How does a binder grip a surface where charged, polar and greasy side chains lie close together? The site here mixes lysines, acids and asparagines with aromatic and aliphatic groups, spread over strands and loops. Any polar group that a binder buries gives up water and needs a partner in return, while nonpolar groups need a matching shape.

The target is a bacterial DUF4357 domain-containing protein, possibly just one domain of it: MCKTFGYFVFSKPKDTVMICDDMLYFKNIMCKRVENGFLVLKGNEVARKYYDYVSSSVKKVIENAKVDDNGILLEDMFFASASSAGSFITGNSVNGLISWKNKSGINLKELI

The starting binder is a nanobody: EVQLVESGGGLVQAGGSLRLSCVASGIGSDLDYMAWYRQPPGNERDWVATIRGDRISYADSVKGRFTVSRDNAKNTLYLQMNSLEPEDTATYYCWDGDNIIWGQGTLVTVSS

The two are predicted to dock like this:
């Protein structure tokens, strides 16, 4: 069993958090593994058009997200699953376990 | 193989100005999707600005004080930092979103 299951380290204010070692990348978009989920980082470009089959919960998050006119996320966004984080940034249904990779290109699936 | 090298960091008094450079080597690219991030001592990397094509987005904390520009002839991205505050003290990193690489960083220290 890979070491990453159950070992997510939180990335929060430095006085309250255990940090997941690695940033994750889906193409050119960054998130950070945190306790119980994934934090899509501000400064990343996110989708502004979404396919109909994207879940209503993701679409609701998108409607409330602080995104500027250039499509850039202005505040970090928390997601409980890698697939929801991936759907948020792409506007599509994705398998987060094979889409998110560490800086060495290793799929999240192999890290948990 | 793409590499980014930041330079121009140093010690500066509050209220002062500094210009950072990020030179890309090994790329034939137009620096189309680039960003600046900074990491204050003991803190997490934080977003500063993103340039996508001819559109530029800034974090609220730097709007009106920092300006991003690029010179494709020199394959260089710039960050002009004005009205510097002690809270701007950090290692500044250049990020290339198309090539998914970071620079090594350049340290900026703003003294009061």
């Amino acid at each position: 069993m890979c070491k990453t299951f159950g070992y997510f380290v939180f990335s929060k204010p430095k006085d309250t958090v255990m940090i997941c070692d690695d940033m994750l990348y889906f193409k050119n978009i960054m998130c950070k593994r945190v306790e119980n989920g994934f934090l899509v980082l501000k400064g990343n470009e996110v989708a502004r058009k979404y396919y109909d089959y994207v879940s209503s919960s993701v679409k609701k998050v998108i409607e409330n997200a602080k995104v500027d006119d250039n499509g850039i996320l202005l505040e970090d966004m928390f997601f409980a699953s890698a697939s929801s984080a991936g759907s948020f940034i792409t506007g599509n249904s994705v398998n987060g376990l094979i889409s998110w990779k560490n800086k060495s290109g290793i799929n999240l699936k192999e890290l948990i | 193989e793409v590499q980014l090298v930041e330079s121009g960091g140093g010690l500066v008094q509050a209220g002062g100005s500094l210009r950072l450079s990020c030179v890309a080597s090994g790329i034939g690219s137009d620096l189309d999707y680039m960003a600046w991030y900074r990491q204050p001592p003991g803190n997490e990397r934080d977003w500063v600005a993103t340039i996508r094509g001819d559109r530029i987005s800034y974090a609220d904390s730097v709007k009106g004080r920092f300006t991003v520009s690029r010179d494709n002839a020199k394959n260089t991205l710039y960050l002009q930092m004005n009205s510097l505050e002690p809270e701007d003290t950090a290692t500044y990193y250049c990020w290339d979103g198309d090539n998914i690489i970071w620079g090594q960083g350049t340290l900026v220290t703003v003294s009061s």

Residues are numbered sequentially along each chain, not by an antibody scheme. All structures and effects on binding are computed, and none has been tested by experiment. Each trial makes replacements in the template, the best binder so far, and is compared with it.

Trial 1. What happens on changing tryptophan 95 to valine in the binder's CDR3?

Result: The variant is less likely to bind, by the model. Trp95 lies against the target's Tyr25 and Met30, whereas valine keeps no lasting contact, probably because it is too short. Binder Trp102 also loses its hydrogen bond to Tyr25, and binder Arg52 stops resting against target Glu45.

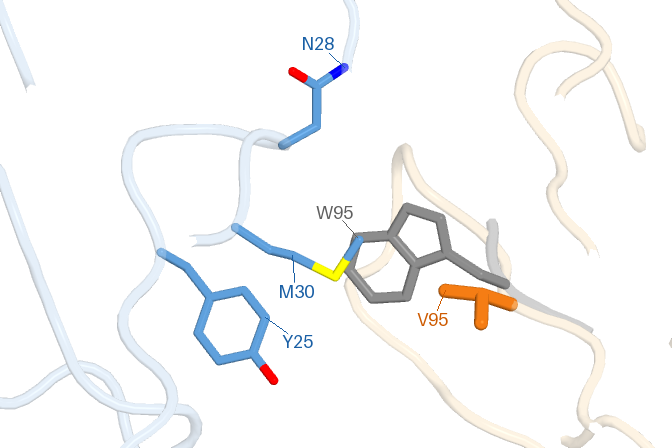
Tryptophan 95 to valine beside target Tyr25, Asn28 and Met30, with the old side chain gray, the new one orange and target residues blue. Throughout, dashed lines are the polar contacts of just the one model drawn; the text counts only contacts that most of the models share.

Trial 2. How does serine 57 to glycine, in CDR2, affect the design?

Result: It comes out far behind in the prediction. Ser57 hydrogen-bonds to the target's loop residues Asp68 and Asn70 and sits against its Ile72. With glycine, the model cannot place the binder reliably. Losing the hydroxyl and loosening the backbone could both contribute.

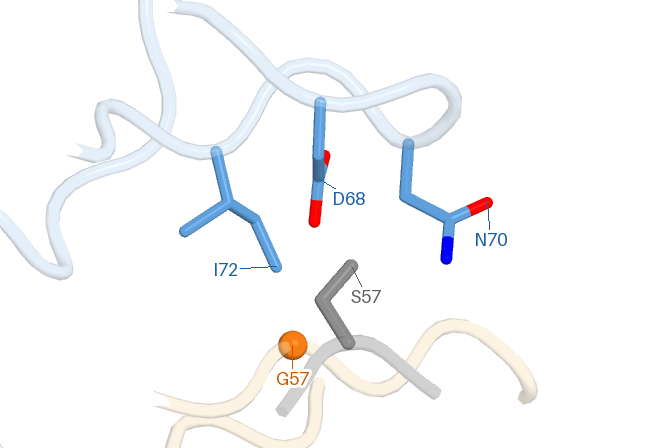
Serine 57 to glycine, with target Asp68, Asn70 and Ile72.

Trial 3. What follows from isoleucine 56 to leucine, next door in CDR2?

Result: This variant comes out ahead in the prediction and becomes the template. Either residue hydrogen-bonds to target Asn70 through its backbone. Elsewhere, the backbone of binder Gly97 gains a hydrogen bond to target Asn28, while binder Tyr33 and Thr50 lose theirs to the backbones of target Glu45 and Gly43, and Arg52 lies less closely against Glu45. Moving the side chain's branch point may reseat the binder, but this mixed exchange does not clearly explain the gain.

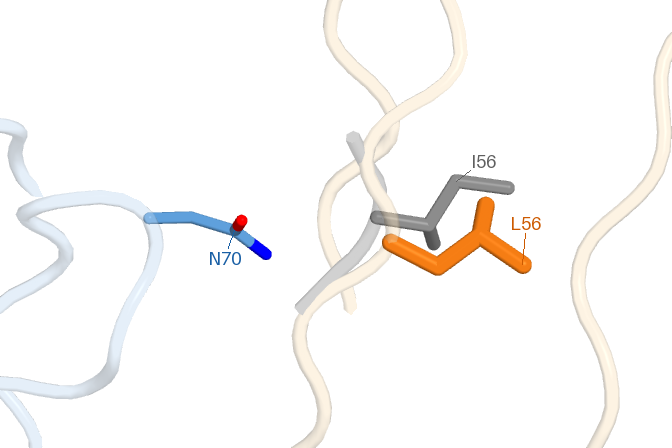
Isoleucine 56 to leucine, with target Asn70.

Trial 4. Does arginine 52 to lysine, in CDR2, make a difference?

Result: The prediction is about level, so the template stays. Both side chains form a salt bridge with target Glu45, suggesting that a positive charge on a long arm serves here in either form.

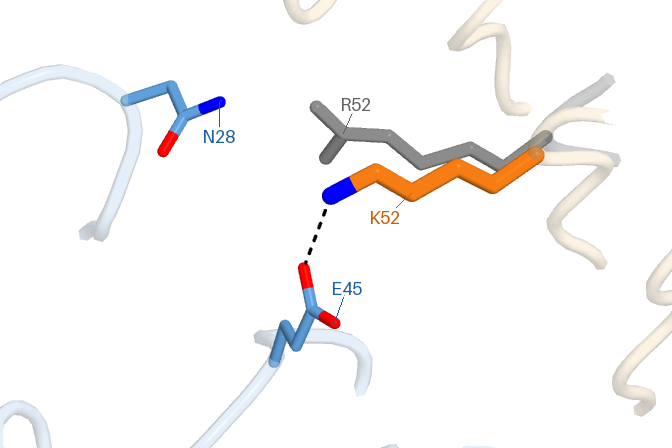
Arginine 52 to lysine, with target Asn28 and Glu45.

Trial 5. How does isoleucine 100 to methionine fare in CDR3?

Result: By the model, binding becomes less likely. Methionine touches the target's Tyr25 and Asn28 just as isoleucine does, and binder Thr50 regains its hydrogen bond to target Gly43. The contacts do not account for the decline, though a flexible, unbranched chain may cost more to hold still.

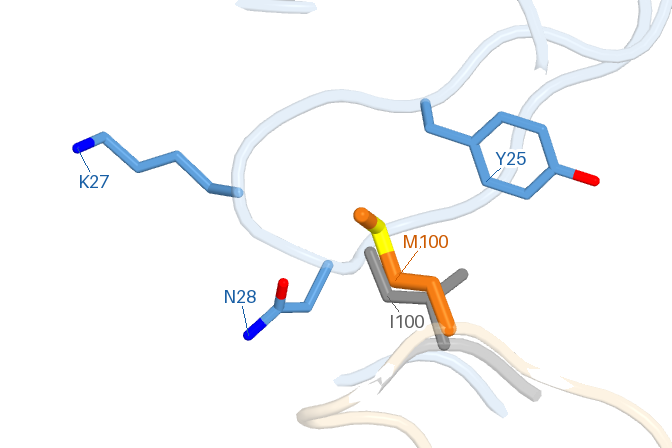
Isoleucine 100 to methionine, with target Tyr25, Lys27 and Asn28.

Trial 6. What does serine 57 to glycine do now that the template carries Leu56?

Result: The variant is much less likely to bind, by the model. Serine's links to target Asp68, Asn70 and Ile72 again give way to an uncertain placement, so the need for this side chain appears to survive the neighboring change.

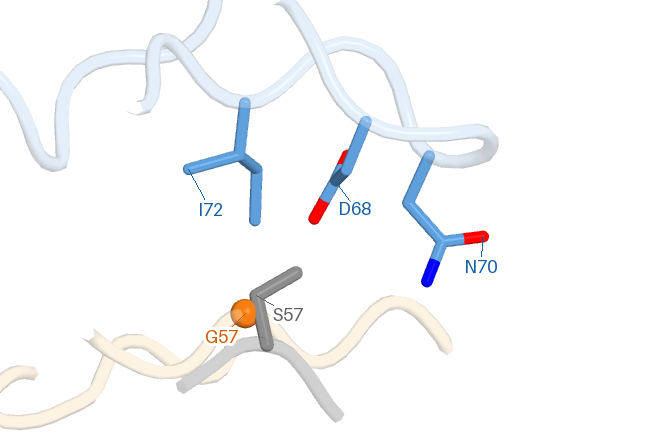
Serine 57 to glycine in the Leu56 template, with target Asp68, Asn70 and Ile72.

Trial 7. What about serine 57 to glutamate together with tryptophan 95 to phenylalanine?

Result: The pair falls far behind in the prediction. No trustworthy binding arrangement emerges. Glutamate would bring a negative charge near target Asp68, and phenylalanine offers a smaller ring where Trp95 meets target Met30. Either could hurt, and this trial cannot separate them.

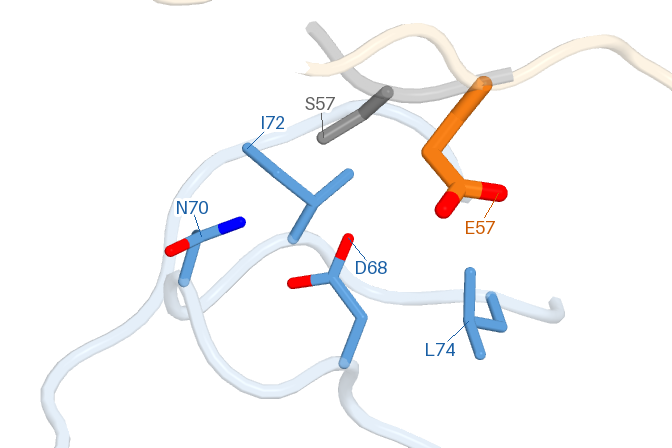
Serine 57 to glutamate, with target Asp68, Asn70, Ile72 and Leu74.

Trial 8. Where does isoleucine 100 to phenylalanine leave the design?

Result: It lands far behind in the prediction. Phenylalanine still touches target Asn28 but loses Tyr25, and the return of binder Thr50's hydrogen bond to target Gly43 does not compensate. A rigid, flat ring seems to fit this spot less well than a branched aliphatic chain.

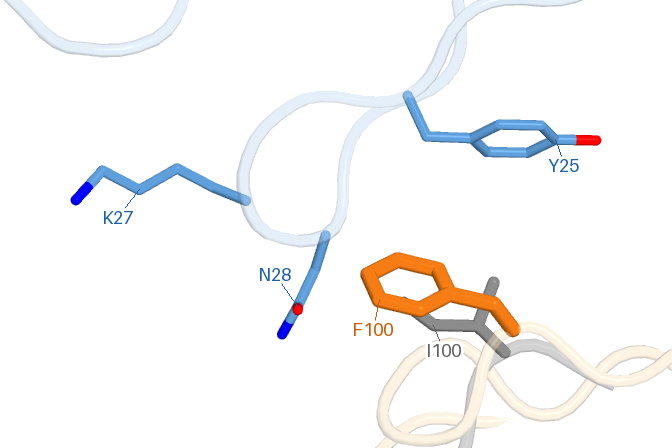
Isoleucine 100 to phenylalanine, with target Tyr25, Lys27 and Asn28.

Trial 9. What is the effect of tyrosine 58 to lysine in CDR2?

Result: The variant is about as likely to bind, by the model, and is not adopted. Both residues only graze target Leu74, which may be why trading a ring for a charge matters so little.

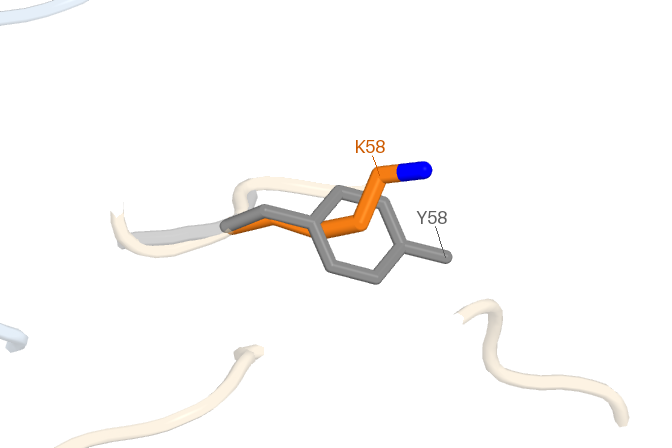
Tyrosine 58 to lysine, with no target residue near enough to be drawn.

Trial 10. What comes of serine 57 to alanine combined with aspartate 98 to serine in CDR3?

Result: By the model, this combination is far less likely to bind. The binder's position becomes uncertain. Alanine lacks the hydroxyl that serine offers target Asp68 and Asn70, while binder Asp98 only brushes target Asn28. That makes position 57 the likelier cause, though neither replacement is tried alone.

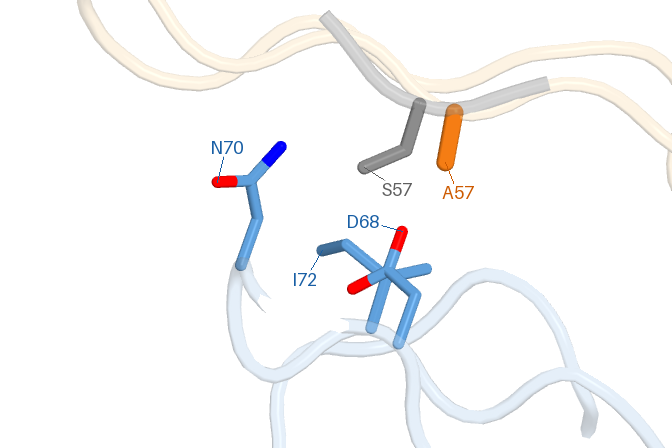
Serine 57 to alanine, with target Asp68, Asn70 and Ile72.

Trial 11. How do arginine 55 to glutamine in CDR2 and glycine 97 to threonine in CDR3 fare together?

Result: The design is more likely to bind, by the model, and both replacements enter the template. Gln55 rests against target Asn70 as arginine did, without the charge. Thr97 keeps glycine's backbone hydrogen bond to target Asn28 and also nestles against that residue. The added contact or a stiffer loop might help, but the credit cannot be divided between the replacements.

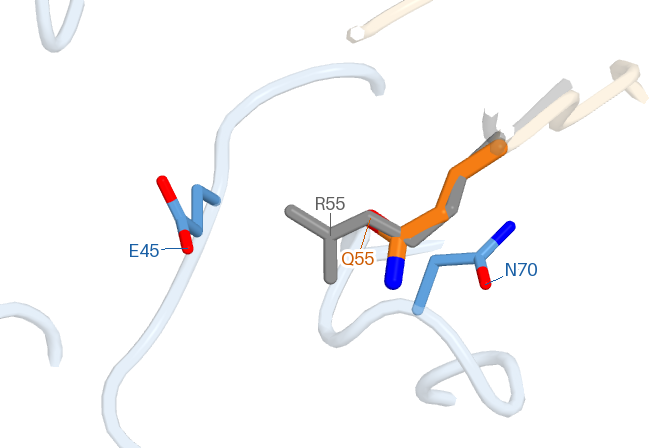
Arginine 55 to glutamine, with target Glu45 and Asn70.

Trial 12. What happens when arginine 52 to lysine accompanies isoleucine 100 to leucine?

Result: The prediction puts this pair ahead, and it becomes the template. Lys52 keeps the salt bridge to target Glu45. Ile100 touches only Asn28 in the outgoing template, whereas leucine also reaches target Tyr25 and forms a backbone hydrogen bond to target Lys103. Binder Trp95 recovers its contact with Tyr25, although Thr97 loses its backbone bond to Asn28. Since lysine alone made little difference in an earlier template, leucine's shape is the likelier source of the gain.

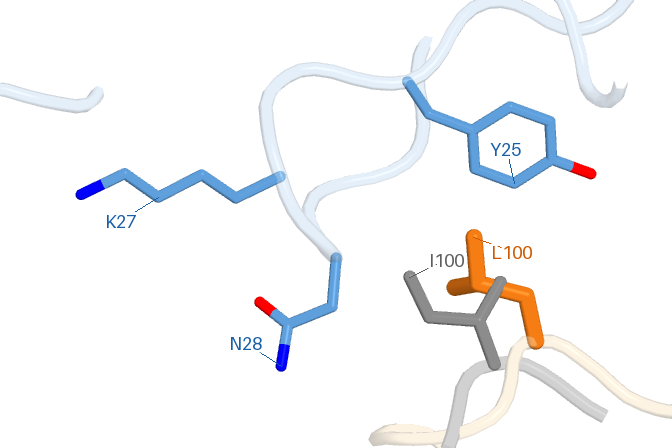
Isoleucine 100 to leucine, with target Tyr25, Lys27 and Asn28.

Trial 13. How does CDR3 respond to threonine 97 to aspartate plus leucine 100 to aspartate?

Result: Binding is far less likely, by the model. Asp97 hydrogen-bonds to target Asn28 through both backbone and side chain, but Asp100 keeps only its Asn28 contact, losing target Tyr25 and Lys103. Binder Trp95 leaves target Tyr25 and Met30 for Asn28. The new polar bonds apparently cannot repay the lost nonpolar contact, and the acids may also be costly to strip of water.

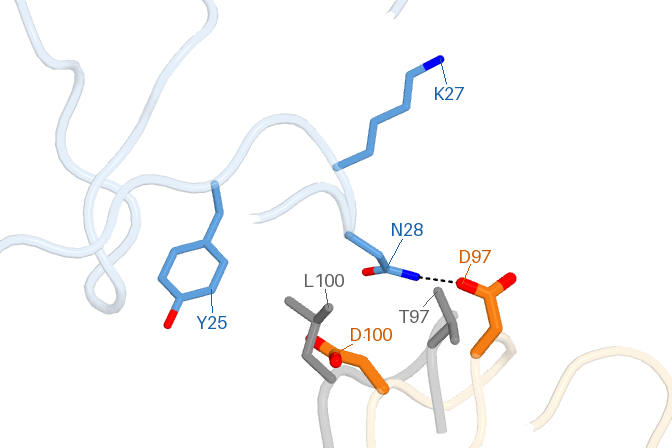
Leucine 100 to aspartate and threonine 97 to aspartate, with target Tyr25, Lys27 and Asn28.

Trial 14. What follows from tyrosine 33 to serine in CDR1 along with tyrosine 58 to glutamate?

Result: This variant comes out behind in the prediction. Tyr33 lightly touches the target's Asn28, Glu45 and Ile72, while serine holds no consistent contact, and binder Thr97 loses its contact with Asn28. Glu58 skims target Leu74 as tyrosine did. The ring at 33 may support the neighboring interface, but the new charge at 58 could also be responsible.

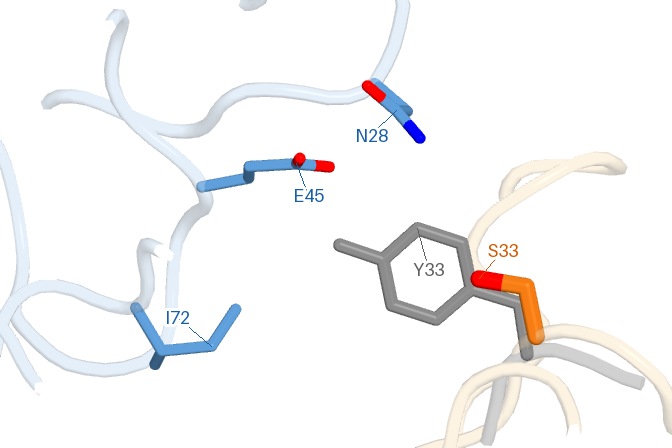
Tyrosine 33 to serine, with target Asn28, Glu45 and Ile72.

Trial 15. What does isoleucine 101 to valine do in CDR3?

Result: The prediction is essentially unchanged, and Ile101 stays. Neither residue maintains contact with the target, so removing a carbon here presumably costs the interface little.

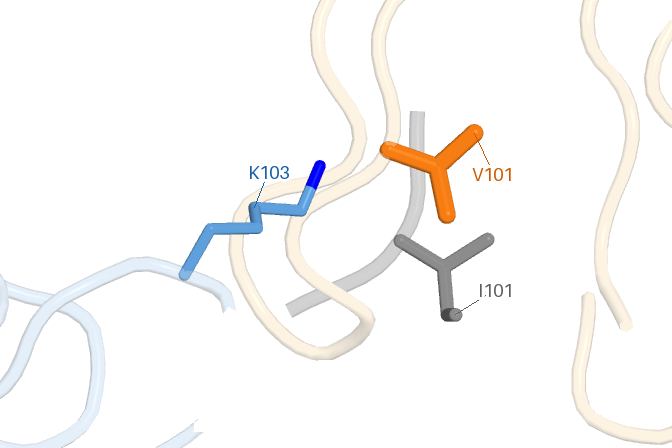
Isoleucine 101 to valine, with target Lys103.

Trial 16. How does CDR2 take threonine 50 to isoleucine with serine 57 to leucine?

Result: The design drops far behind in the prediction. The model finds no dependable placement for it. Thr50 has only a glancing contact with target Gly43, while Ser57 bonds to target Asp68 and Asn70. Leucine cannot make those side-chain bonds and may crowd the loop, although Ile50 could add to the damage.

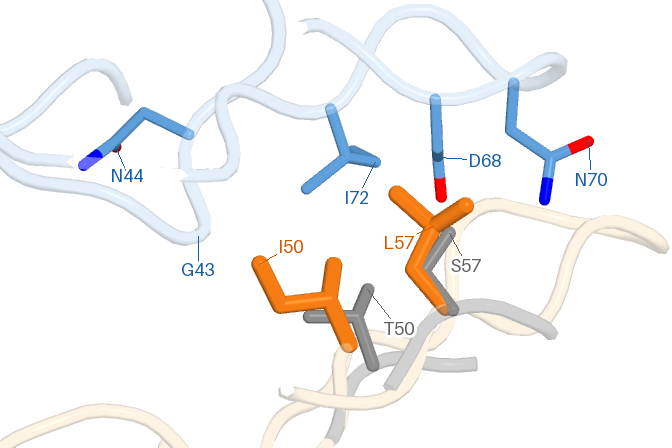
Serine 57 to leucine and threonine 50 to isoleucine, laid onto the earlier design's pose, with target Gly43, Asn44, Asp68, Asn70 and Ile72.

Trial 17. What is the outcome of serine 57 to arginine paired with threonine 97 to histidine?

Result: The model makes this variant much less likely to bind. Its position on the target is again unresolved. Arginine could in principle pair with target Asp68, but is probably too long for the space serine occupies. Histidine also adds bulk where Thr97 meets target Asn28, so the cause may be shared.

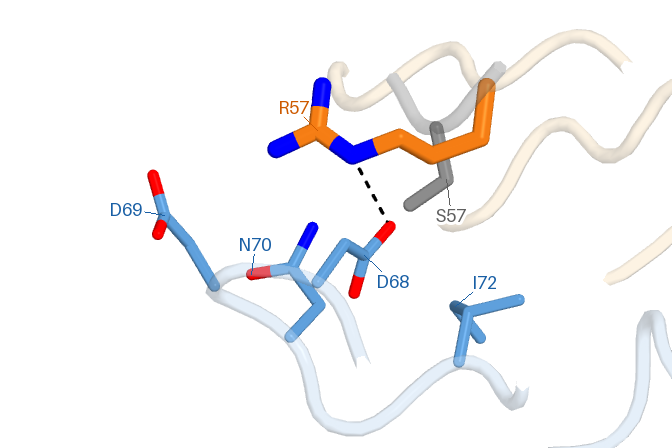
Serine 57 to arginine, with target Asp68, Asp69, Asn70 and Ile72.

The best design overall is the template from trial 12, carrying Lys52, Gln55, Leu56, Thr97 and Leu100. It comes out far ahead of the starting nanobody in the prediction, with a confidently modeled interface.

Its sequence is: EVQLVESGGGLVQAGGSLRLSCVASGIGSDLDYMAWYRQPPGNERDWVATIKGDQLSYADSVKGRFTVSRDNAKNTLYLQMNSLEPEDTATYYCWDTDNLIWGQGTLVTVSS

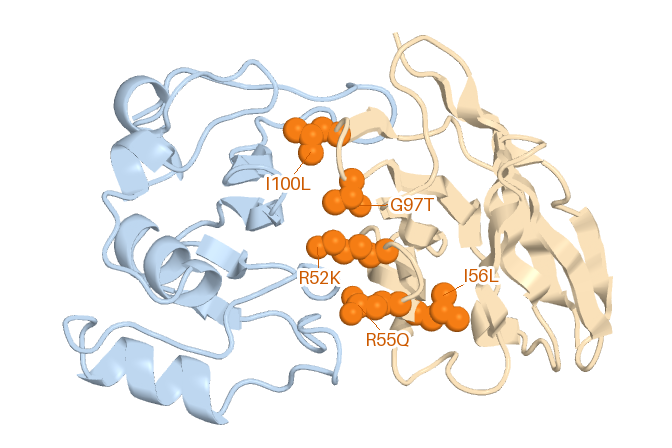
The final complex, with the target pale blue, the binder pale orange and side chains that differ from the start as orange spheres.

What, then, does this target want? The predictions favor a small hydrogen-bonding side chain at binder position 57, facing target Asp68 and Asn70. Every variant lacking that serine falls far behind, though only glycine is tried alone. Beside it, they favor Leu56, whose backbone bonds to Asn70, and accept either lysine or arginine at 52 opposite target Glu45.

Around the target's Tyr25, Asn28 and Met30, they favor tryptophan at 95 and a branched aliphatic residue at 100, with leucine in the best design. Thr97 and Gln55 are favored as a pair. The framework contributes too, although these positions are never varied: binder Tyr37 and Trp102 cover Met30, Trp47 lies across target Lys42, Gly43, Ile72 and Leu74, and Glu44 and Asp46 form salt bridges with target Lys32 and Lys42.

Lysine at 58 and valine at 101 are tolerated without benefit. The predictions argue against replacing Ser57, shrinking Trp95, putting methionine or phenylalanine at 100, placing acids at both 97 and 100, and combining Ser33 with Glu58.